The starting design is a 68-residue minibinder that lays two helices across its target, a polymerase nucleotidyl transferase domain-containing protein.

Target sequence: MAMTEEGLIEEAGRRLTAAAPDADIILFGSRARGEARPDSDLDLLVIEPDFARRGEEYGRLRKELRGLDVAIDLVIYRRREAEEWGDVPGSFLNRVLGEGRVLAGT

Starting binder sequence: MSEREKRLKEIYDKGAAKAKQARKAVYALMGELGSKASDEDNAMFDALIYQLDKMFAELQAAYMKLLQ

This is the structural model for those sequences.
Amino acid sequence: MAMTEEGLIEEAGRRLTAAAPDADIILFGSRARGEARPDSDLDLLVIEPDFARRGEEYGRLRKELRGLDVAIDLVIYRRREAEEWGDVPGSFLNRVLGEGRVLAGT
Amino acid sequence: MSEREKRLKEIYDKGAAKAKQARKAVYALMGELGSKASDEDNAMFDALIYQLDKMFAELQAAYMKLLQ
Repeated sequence: MAMTEEGLIEEAGRRLTAAAPDADIILFGSRARGEARPDSDLDLLVIEPDFARRGEEYGRLRKELRGLDVAIDLVIYRRREAEEWGDVPGSFLNRVLGEGRVLAGT
Repeated sequence: MSEREKRLKEIYDKGAAKAKQARKAVYALMGELGSKASDEDNAMFDALIYQLDKMFAELQAAYMKLLQ
């Protein structure tokens, strides 16, 4: 049975939480704004306390999202980068934190 | 919203969409290299992400100034 949009969002959040239990996970973009089309990306931001190499960490998390029947736009940030940009008007982080839907985080 | 404000918003939204595509390209390149990326490659990815953040913040600042 094909997943619903909410089912895909919830499953993506579960997989990312399992792979990065200390991360904040935020849905953003058209699906968070309620403007999504059926073929819209699933836009996900993961903010981790830290990671050494962005490329390796991206690959690690991207692998966990394989098999979901949706195009995924995954973005990762270190917490210090999110803190640097989060209050800068117009930055990517500022926009995502303003429009996004938190799927996981503490 | 005035016609001018609508026009400015359309211009800004198109720019933001282009910035999204550029960010996706950086992540796609990162995905192609994976664990093969050198420390130098990873520093380049960090720098590209930083420059995209800066460019978009500056675009927003320009947009907001024009709305004043």

On the binder's first helix, Lys20 and Lys24 form salt bridges with target Asp43 and Asp41, while Tyr27 rests against target Tyr58 and Val75 and hydrogen-bonds to the backbone of Ile76. On the second helix, Asn42 and Asp46 engage the region around target Arg54, and Tyr50, Asp53 and Lys54 gather at target Trp85. Farther along, binder Phe56 and Gln60 reach the target loop that carries Gly90. All structures and changes in binding described here come from computation, not measurement. Each mutant is built on the best design so far, called the reference, and compared with it; mutations always refer to the binder.

For p.Tyr12Phe/p.Asp46Asn/p.Gln60Glu, the predicted effect on binding is strongly unfavorable. Binder Asp46 forms salt bridges with target Arg54 and Arg78, whereas neutral asparagine keeps only a hydrogen bond to Arg54. Binder position 60 also leaves target Gly90, and position 12 loses a faint contact with target Arg95. The lost charge pairing is a plausible cause, but the three mutations cannot be judged separately.

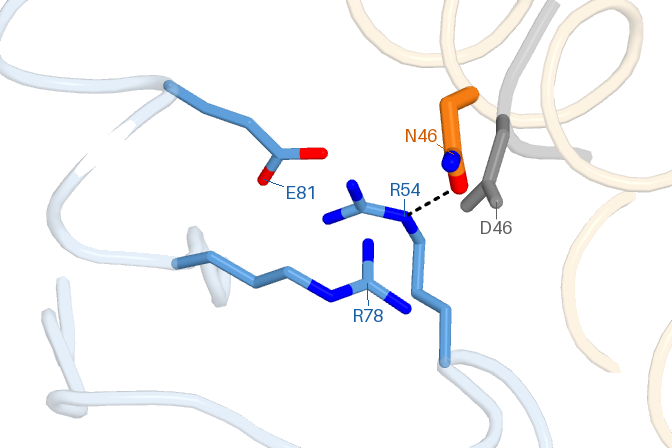
The p.Asp46Asn site, with the old side chain in gray, the new one in orange, and target Arg54, Arg78 and Glu81 in blue. The close-ups each come from a single predicted structure, whose polar contacts are dashed; some don't hold up in repeat predictions, and the text doesn't count them.

According to the prediction, the p.Met30Val mutant binds the target better than the reference. On the first helix, valine gives up methionine's contact with target Gly55 but still lies against Arg54 and Tyr58. Elsewhere, binder Tyr27 and Tyr12 gain hydrogen bonds to target Arg54 and Arg95, respectively, and binder Ser35 meets target Glu56. The shorter side chain may let the binder settle more snugly. This mutant becomes the reference.

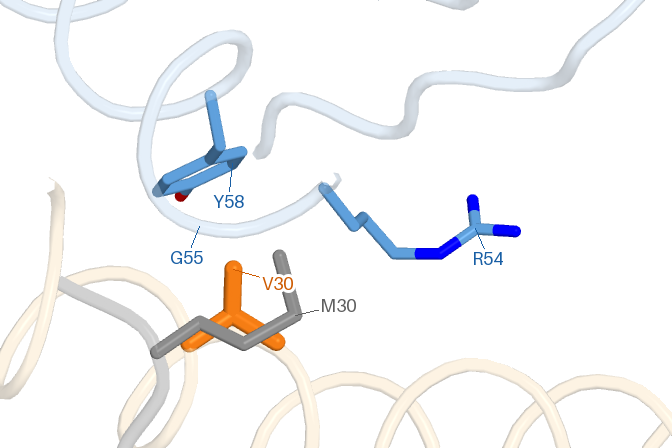
The p.Met30Val site beside target Arg54, Gly55 and Tyr58.

Carrying p.Asn42Ile, the binder forms a modelled interaction far weaker than that of the reference. Binder Asn42 leans on target Arg53 and hydrogen-bonds to the backbone of Arg54 and Gly55. An isoleucine side chain cannot make such bonds, which may explain the loss. The mutant cannot be placed reliably on the target, however, so its own contacts are unknown.

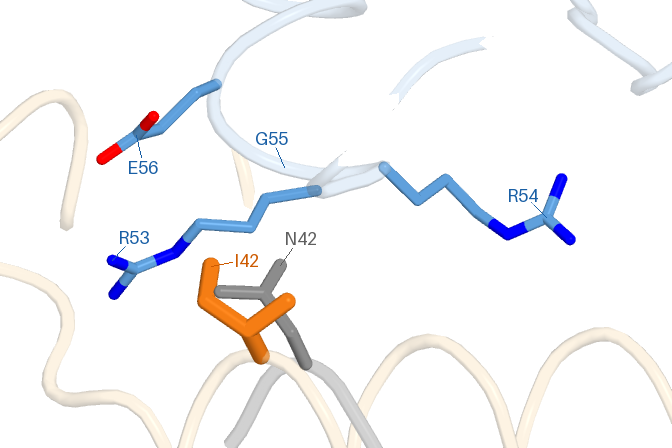
Mutation p.Asn42Ile, shown with the target stretch from Arg53 to Glu56.

The combination p.Lys24His/p.Asp39Glu/p.Lys54Met probably impairs binding severely. Binder His24 stays against target Asp73 but lacks the lysine's salt bridge to Asp41. Binder Glu39 only grazes target Arg53, with which the original aspartate pairs. Binder Met54 adds target Val88 to its Trp85 contact, and binder Arg23 gains a salt bridge to target Asp73. These gains apparently fail to offset the lost ion pairs, although no single mutation can be blamed.

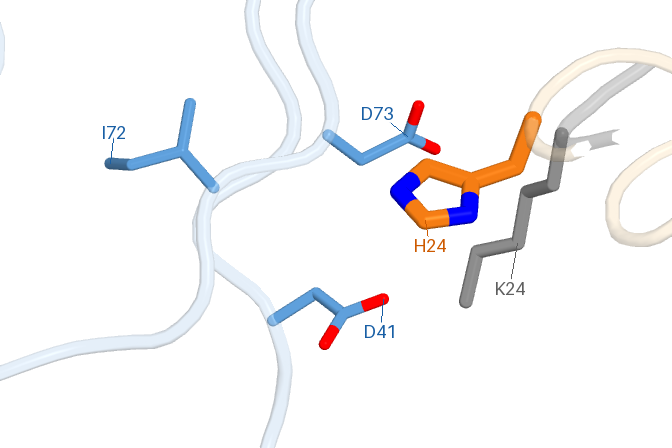
The p.Lys24His site near target Asp41, Ile72 and Asp73.

With p.Phe56Gln included, the binder is expected to outbind the reference. In the reference, this second-helix phenylalanine touches target Ser91, Phe92 and Arg95. Glutamine retains the Phe92 contact, while binder Ala57 comes against target Trp85 and binder Gln60 against target Pro89. A slimmer, polar side chain may allow the neighboring helix turns to fit the target loop better. The mutation is carried forward alongside Val30.

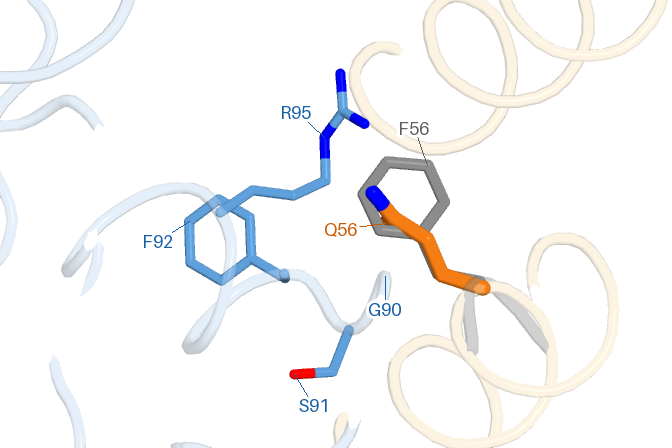
Mutation p.Phe56Gln among target Gly90, Ser91, Phe92 and Arg95.

The computed effect of p.Gln60Tyr is favorable for binding. Both the old and new side chains, late in the second helix, lie on target Pro89 and Gly90. The partners are unchanged, but a flat aromatic ring plausibly covers proline and the exposed glycine backbone more fully. Although binder Val30 loses touch with target Arg54, Tyr60 joins the reference.

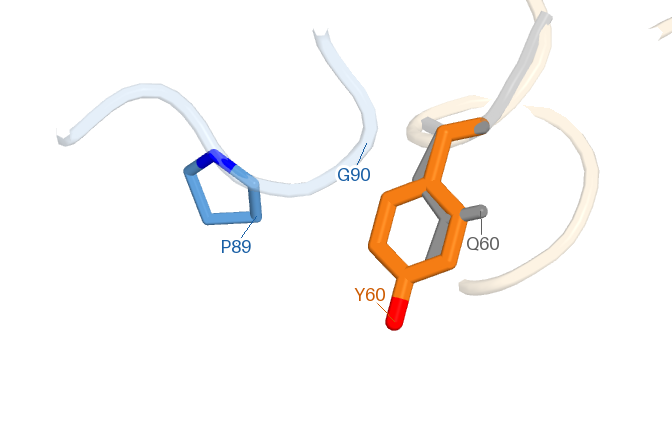
The p.Gln60Tyr site with target Pro89 and Gly90.

For p.Lys54Leu, the prediction is essentially no effect on binding. Leucine sits against target Trp85, as the second-helix lysine does. This suggests that the contact depends on the hydrocarbon part of the side chain and has little use for the charge. The reference keeps its lysine.

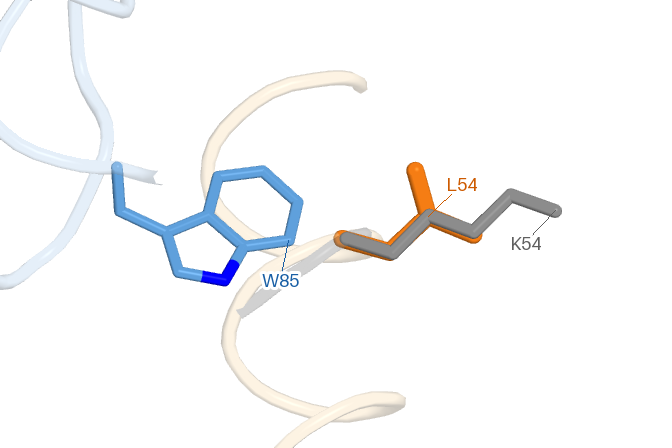
Mutation p.Lys54Leu next to target Trp85.

The p.Asn42Glu mutant is predicted to bind much as the reference does. Glutamate preserves the hydrogen bonds to the backbone of target Arg54 and Gly55, and rests on Arg54 as well as Arg53, while a backbone hydrogen bond between binder Gly34 and target Glu56 disappears. The mutation is not adopted. Set beside the isoleucine result, it suggests that this position needs a hydrogen-bond acceptor, whether neutral or charged.

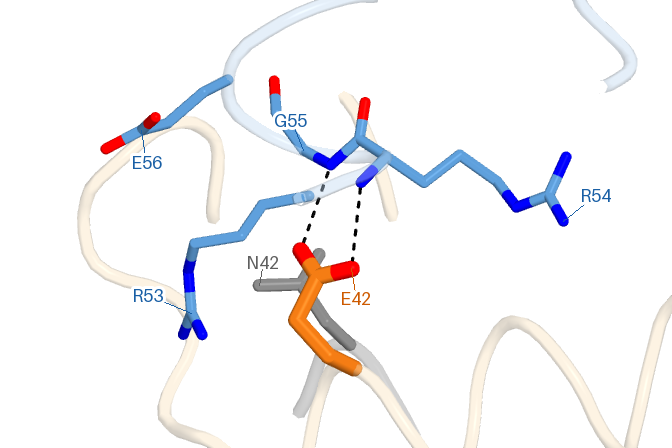
The p.Asn42Glu site alongside target Arg53, Arg54, Gly55 and Glu56.

Carrying p.Lys20Tyr, the binder makes a computed interaction that roughly matches that of the reference. The first-helix lysine's salt bridge to target Asp43 gives way to a hydrogen bond with the same residue, and the ring also contacts target Phe28 and Phe92. Binder Lys24 gains a salt bridge to target Asp73. The new contacts seem only to balance the lost charge pair, and Lys20 stays.

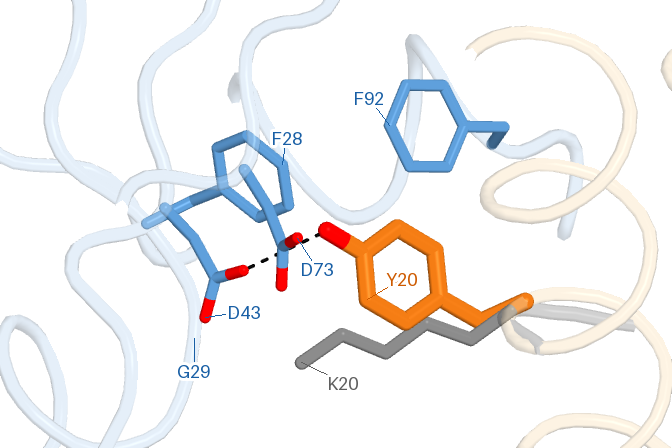
Mutation p.Lys20Tyr with target residues including Phe28, Asp43, Asp73 and Phe92.

The mutation p.Tyr50Lys probably makes little difference to binding. Midway along the second helix, a ring lying against target Trp85 is exchanged for a salt bridge with target Glu84. The target offers both an aromatic and an acidic partner here, and either appears to serve. The reference is unchanged.

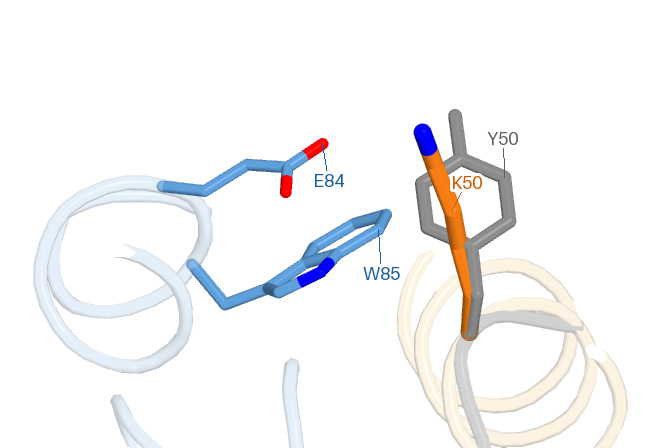
The p.Tyr50Lys site beside target Glu84 and Trp85.

With p.Gly31Val in place, the binder is expected to underperform the reference. The first-helix glycine hardly reaches target Tyr58, whereas valine makes firm contact with it. Yet the adjoining binder loop lets go of target Glu56, losing both the backbone hydrogen bond from binder Gly34 and the contact from binder Ser35. The added bulk may prop that loop away from the target. Glycine is retained.

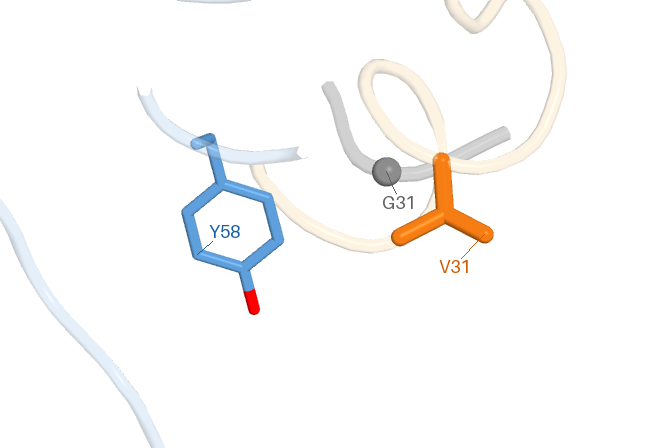
Mutation p.Gly31Val next to target Tyr58.

The modelled effect of p.Asp46Lys/p.Tyr50Asp/p.Gln56Asp is unfavorable for binding. Binder Lys46 pairs with target Glu81 but forfeits the bridges to Arg54 and Arg78. Binder Asp50 abandons target Trp85 and brings a negative charge close to Glu84, while binder Asp56 trades target Phe92 for Ser91 and a salt bridge to Arg95. The new ion pairs seem insufficient to repay the losses and the repulsion, though each mutation's share is unresolved.

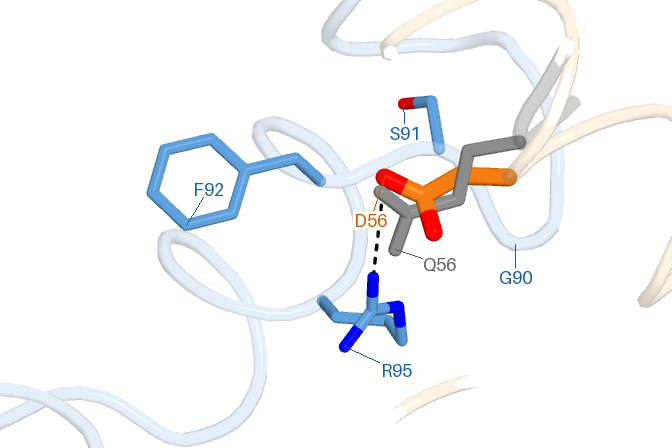
The p.Gln56Asp site among target Gly90, Ser91, Phe92 and Arg95.

For p.Ala16Lys, no appreciable effect on binding is predicted. The first-helix alanine only brushes target Arg95. Lysine is long enough to lie against it, but also brings two positive charges together. Better packing and repulsion may cancel, and the mutation is set aside.

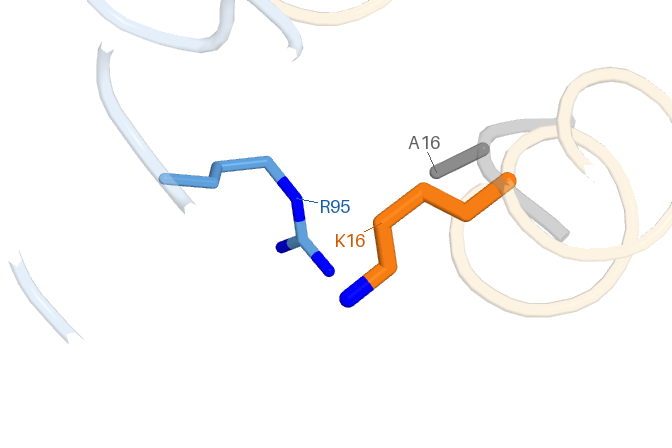
Mutation p.Ala16Lys near target Arg95.

According to the calculation, the p.Tyr50Phe mutant binds about as well as the reference. Phenylalanine keeps the contact with target Trp85 and also touches Glu84, so the tyrosine hydroxyl appears dispensable. With no clear gain, the binder keeps Tyr50.

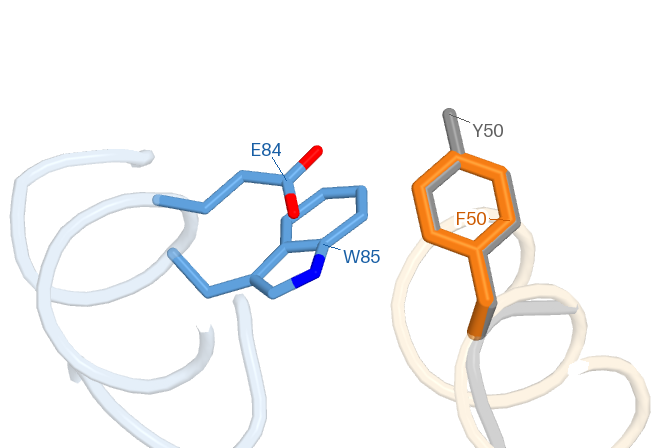
The p.Tyr50Phe site with target Glu84 and Trp85.

Bearing p.Tyr60Phe, the binder forms a predicted interaction on a par with that of the reference. Either ring covers target Pro89 and Gly90. This supports the inference that tyrosine's advantage over glutamine comes from its aromatic surface, with little owed to the hydroxyl. Tyr60 remains in the binder.

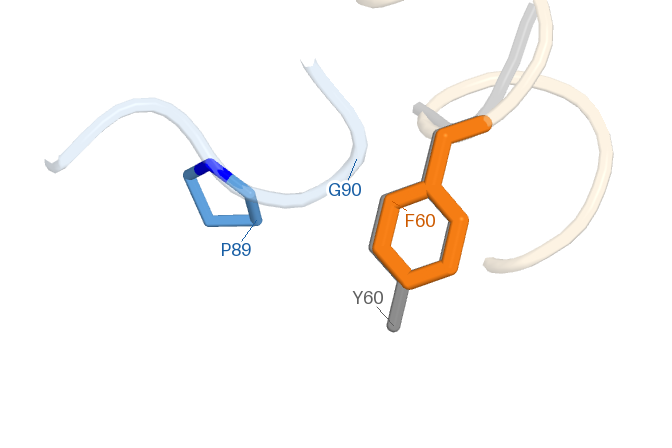
Mutation p.Tyr60Phe beside target Pro89 and Gly90.

The mutation p.Tyr12Trp probably leaves binding much as it is. The first-helix tyrosine hydrogen-bonds to target Arg95, whereas tryptophan lies against Arg95 and Gly90. Binder Gln56 gains a hydrogen bond to the backbone of target Gly90, but binder Arg23 loses its bond to target Tyr77. The exchange looks even and is not carried forward.

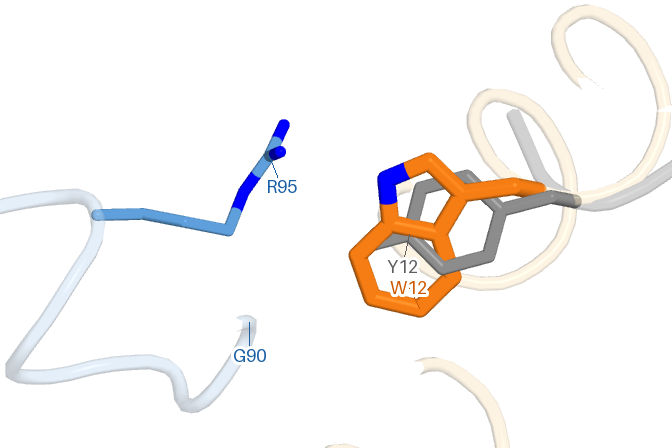
The p.Tyr12Trp site near target Gly90 and Arg95.

With p.Ala16Leu/p.Lys54Ile/p.Leu66Ala included, the binder is expected to outbind the reference. Binder Leu16 reaches target Arg95 without the like charge that lysine brings there. Binder Ile54 maintains the contact with target Trp85, and binder Val30 regains target Arg54. Binder position 66 makes no lasting contact with the target before or after. The added packing at position 16 is an attractive explanation, but no mutant isolates it. All three mutations enter the reference.

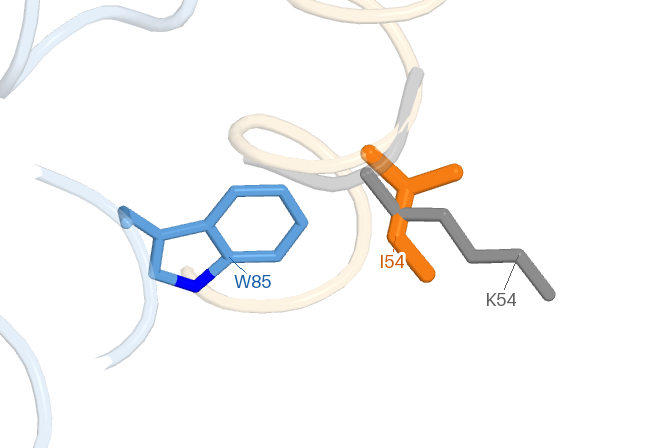
Mutation p.Lys54Ile next to target Trp85.

The computed effect of p.Gly34Arg/p.Phe45Trp/p.Ala57Trp is unfavorable for binding. Each larger side chain finds new partners: binder Trp45 touches target Gly55, and binder Trp57 meets target Trp85 and Val88 in place of Ser91. In the binder loop, Arg34 reaches target Gly59 and Arg62, but its charge sits close to those of Arg62 and Arg66. Binder Val30 also slips off target Arg54. Repulsion or crowding may outweigh the added contact, though the mutations are not tested apart.

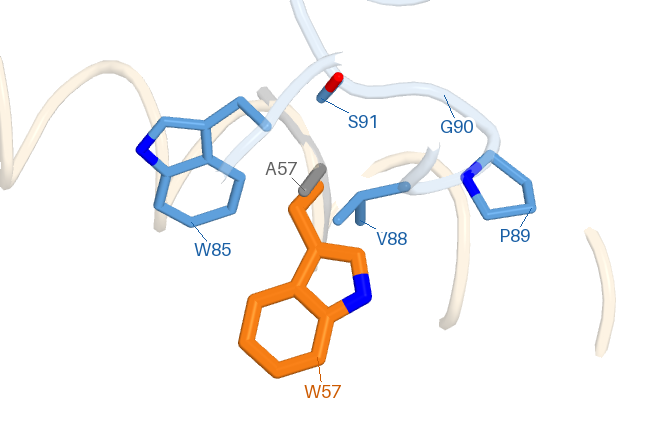
The p.Ala57Trp site with target Trp85 and the loop from Val88 to Ser91.

The best design of the series is therefore p.Ala16Leu/p.Met30Val/p.Lys54Ile/p.Phe56Gln/p.Gln60Tyr/p.Leu66Ala. It is predicted to bind far better than the starting design, and its interface is modelled with confidence.

Final binder sequence: MSEREKRLKEIYDKGLAKAKQARKAVYALVGELGSKASDEDNAMFDALIYQLDIMQAELYAAYMKALQ

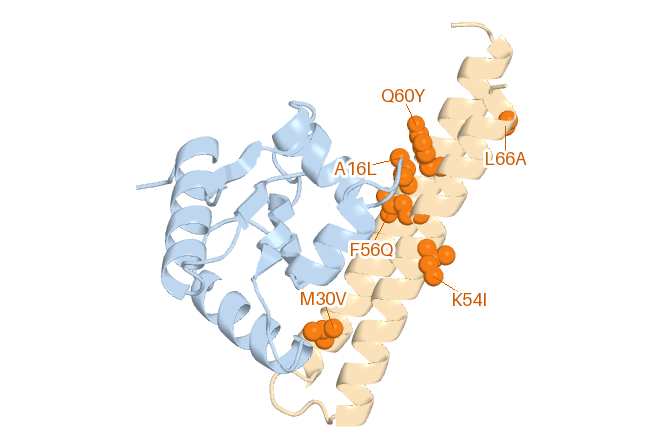
The whole final complex, with the target in pale blue, the binder in pale orange, and side chains that differ from the start as orange spheres.

Against this target, the predictions favor a binder that preserves its polar anchors. The clearest is a hydrogen-bond acceptor at binder position 42, asparagine or glutamate, facing the backbone of target Arg54 and Gly55. Binder Asp46 pairs with target Arg54 and Arg78, binder Asp39 with target Arg53, and binder Lys24 with target Asp41. These seem worth keeping, although the evidence comes from combined mutations. Binder Arg23, Tyr27, Ile49 and Asp53 also sit in the interface, meeting the target strand from Val75 to Tyr77, but are never varied.

Around these anchors, the predictions favor a compact valine at binder position 30, glycine at 31, glutamine over phenylalanine at 56, and an aromatic ring at 60 to cover target Pro89 and Gly90. Aliphatic side chains at binder positions 16 and 54 fit against target Arg95 and Trp85, with their benefit seen only as part of a combination. Binder positions 20 and 50 accept either lysine or an aromatic residue. The predictions argue against a nonpolar side chain such as isoleucine at binder position 42, bulk that draws the binder loop off target Glu56 and, more tentatively, like charges beside target Glu84, Arg62 or Arg66.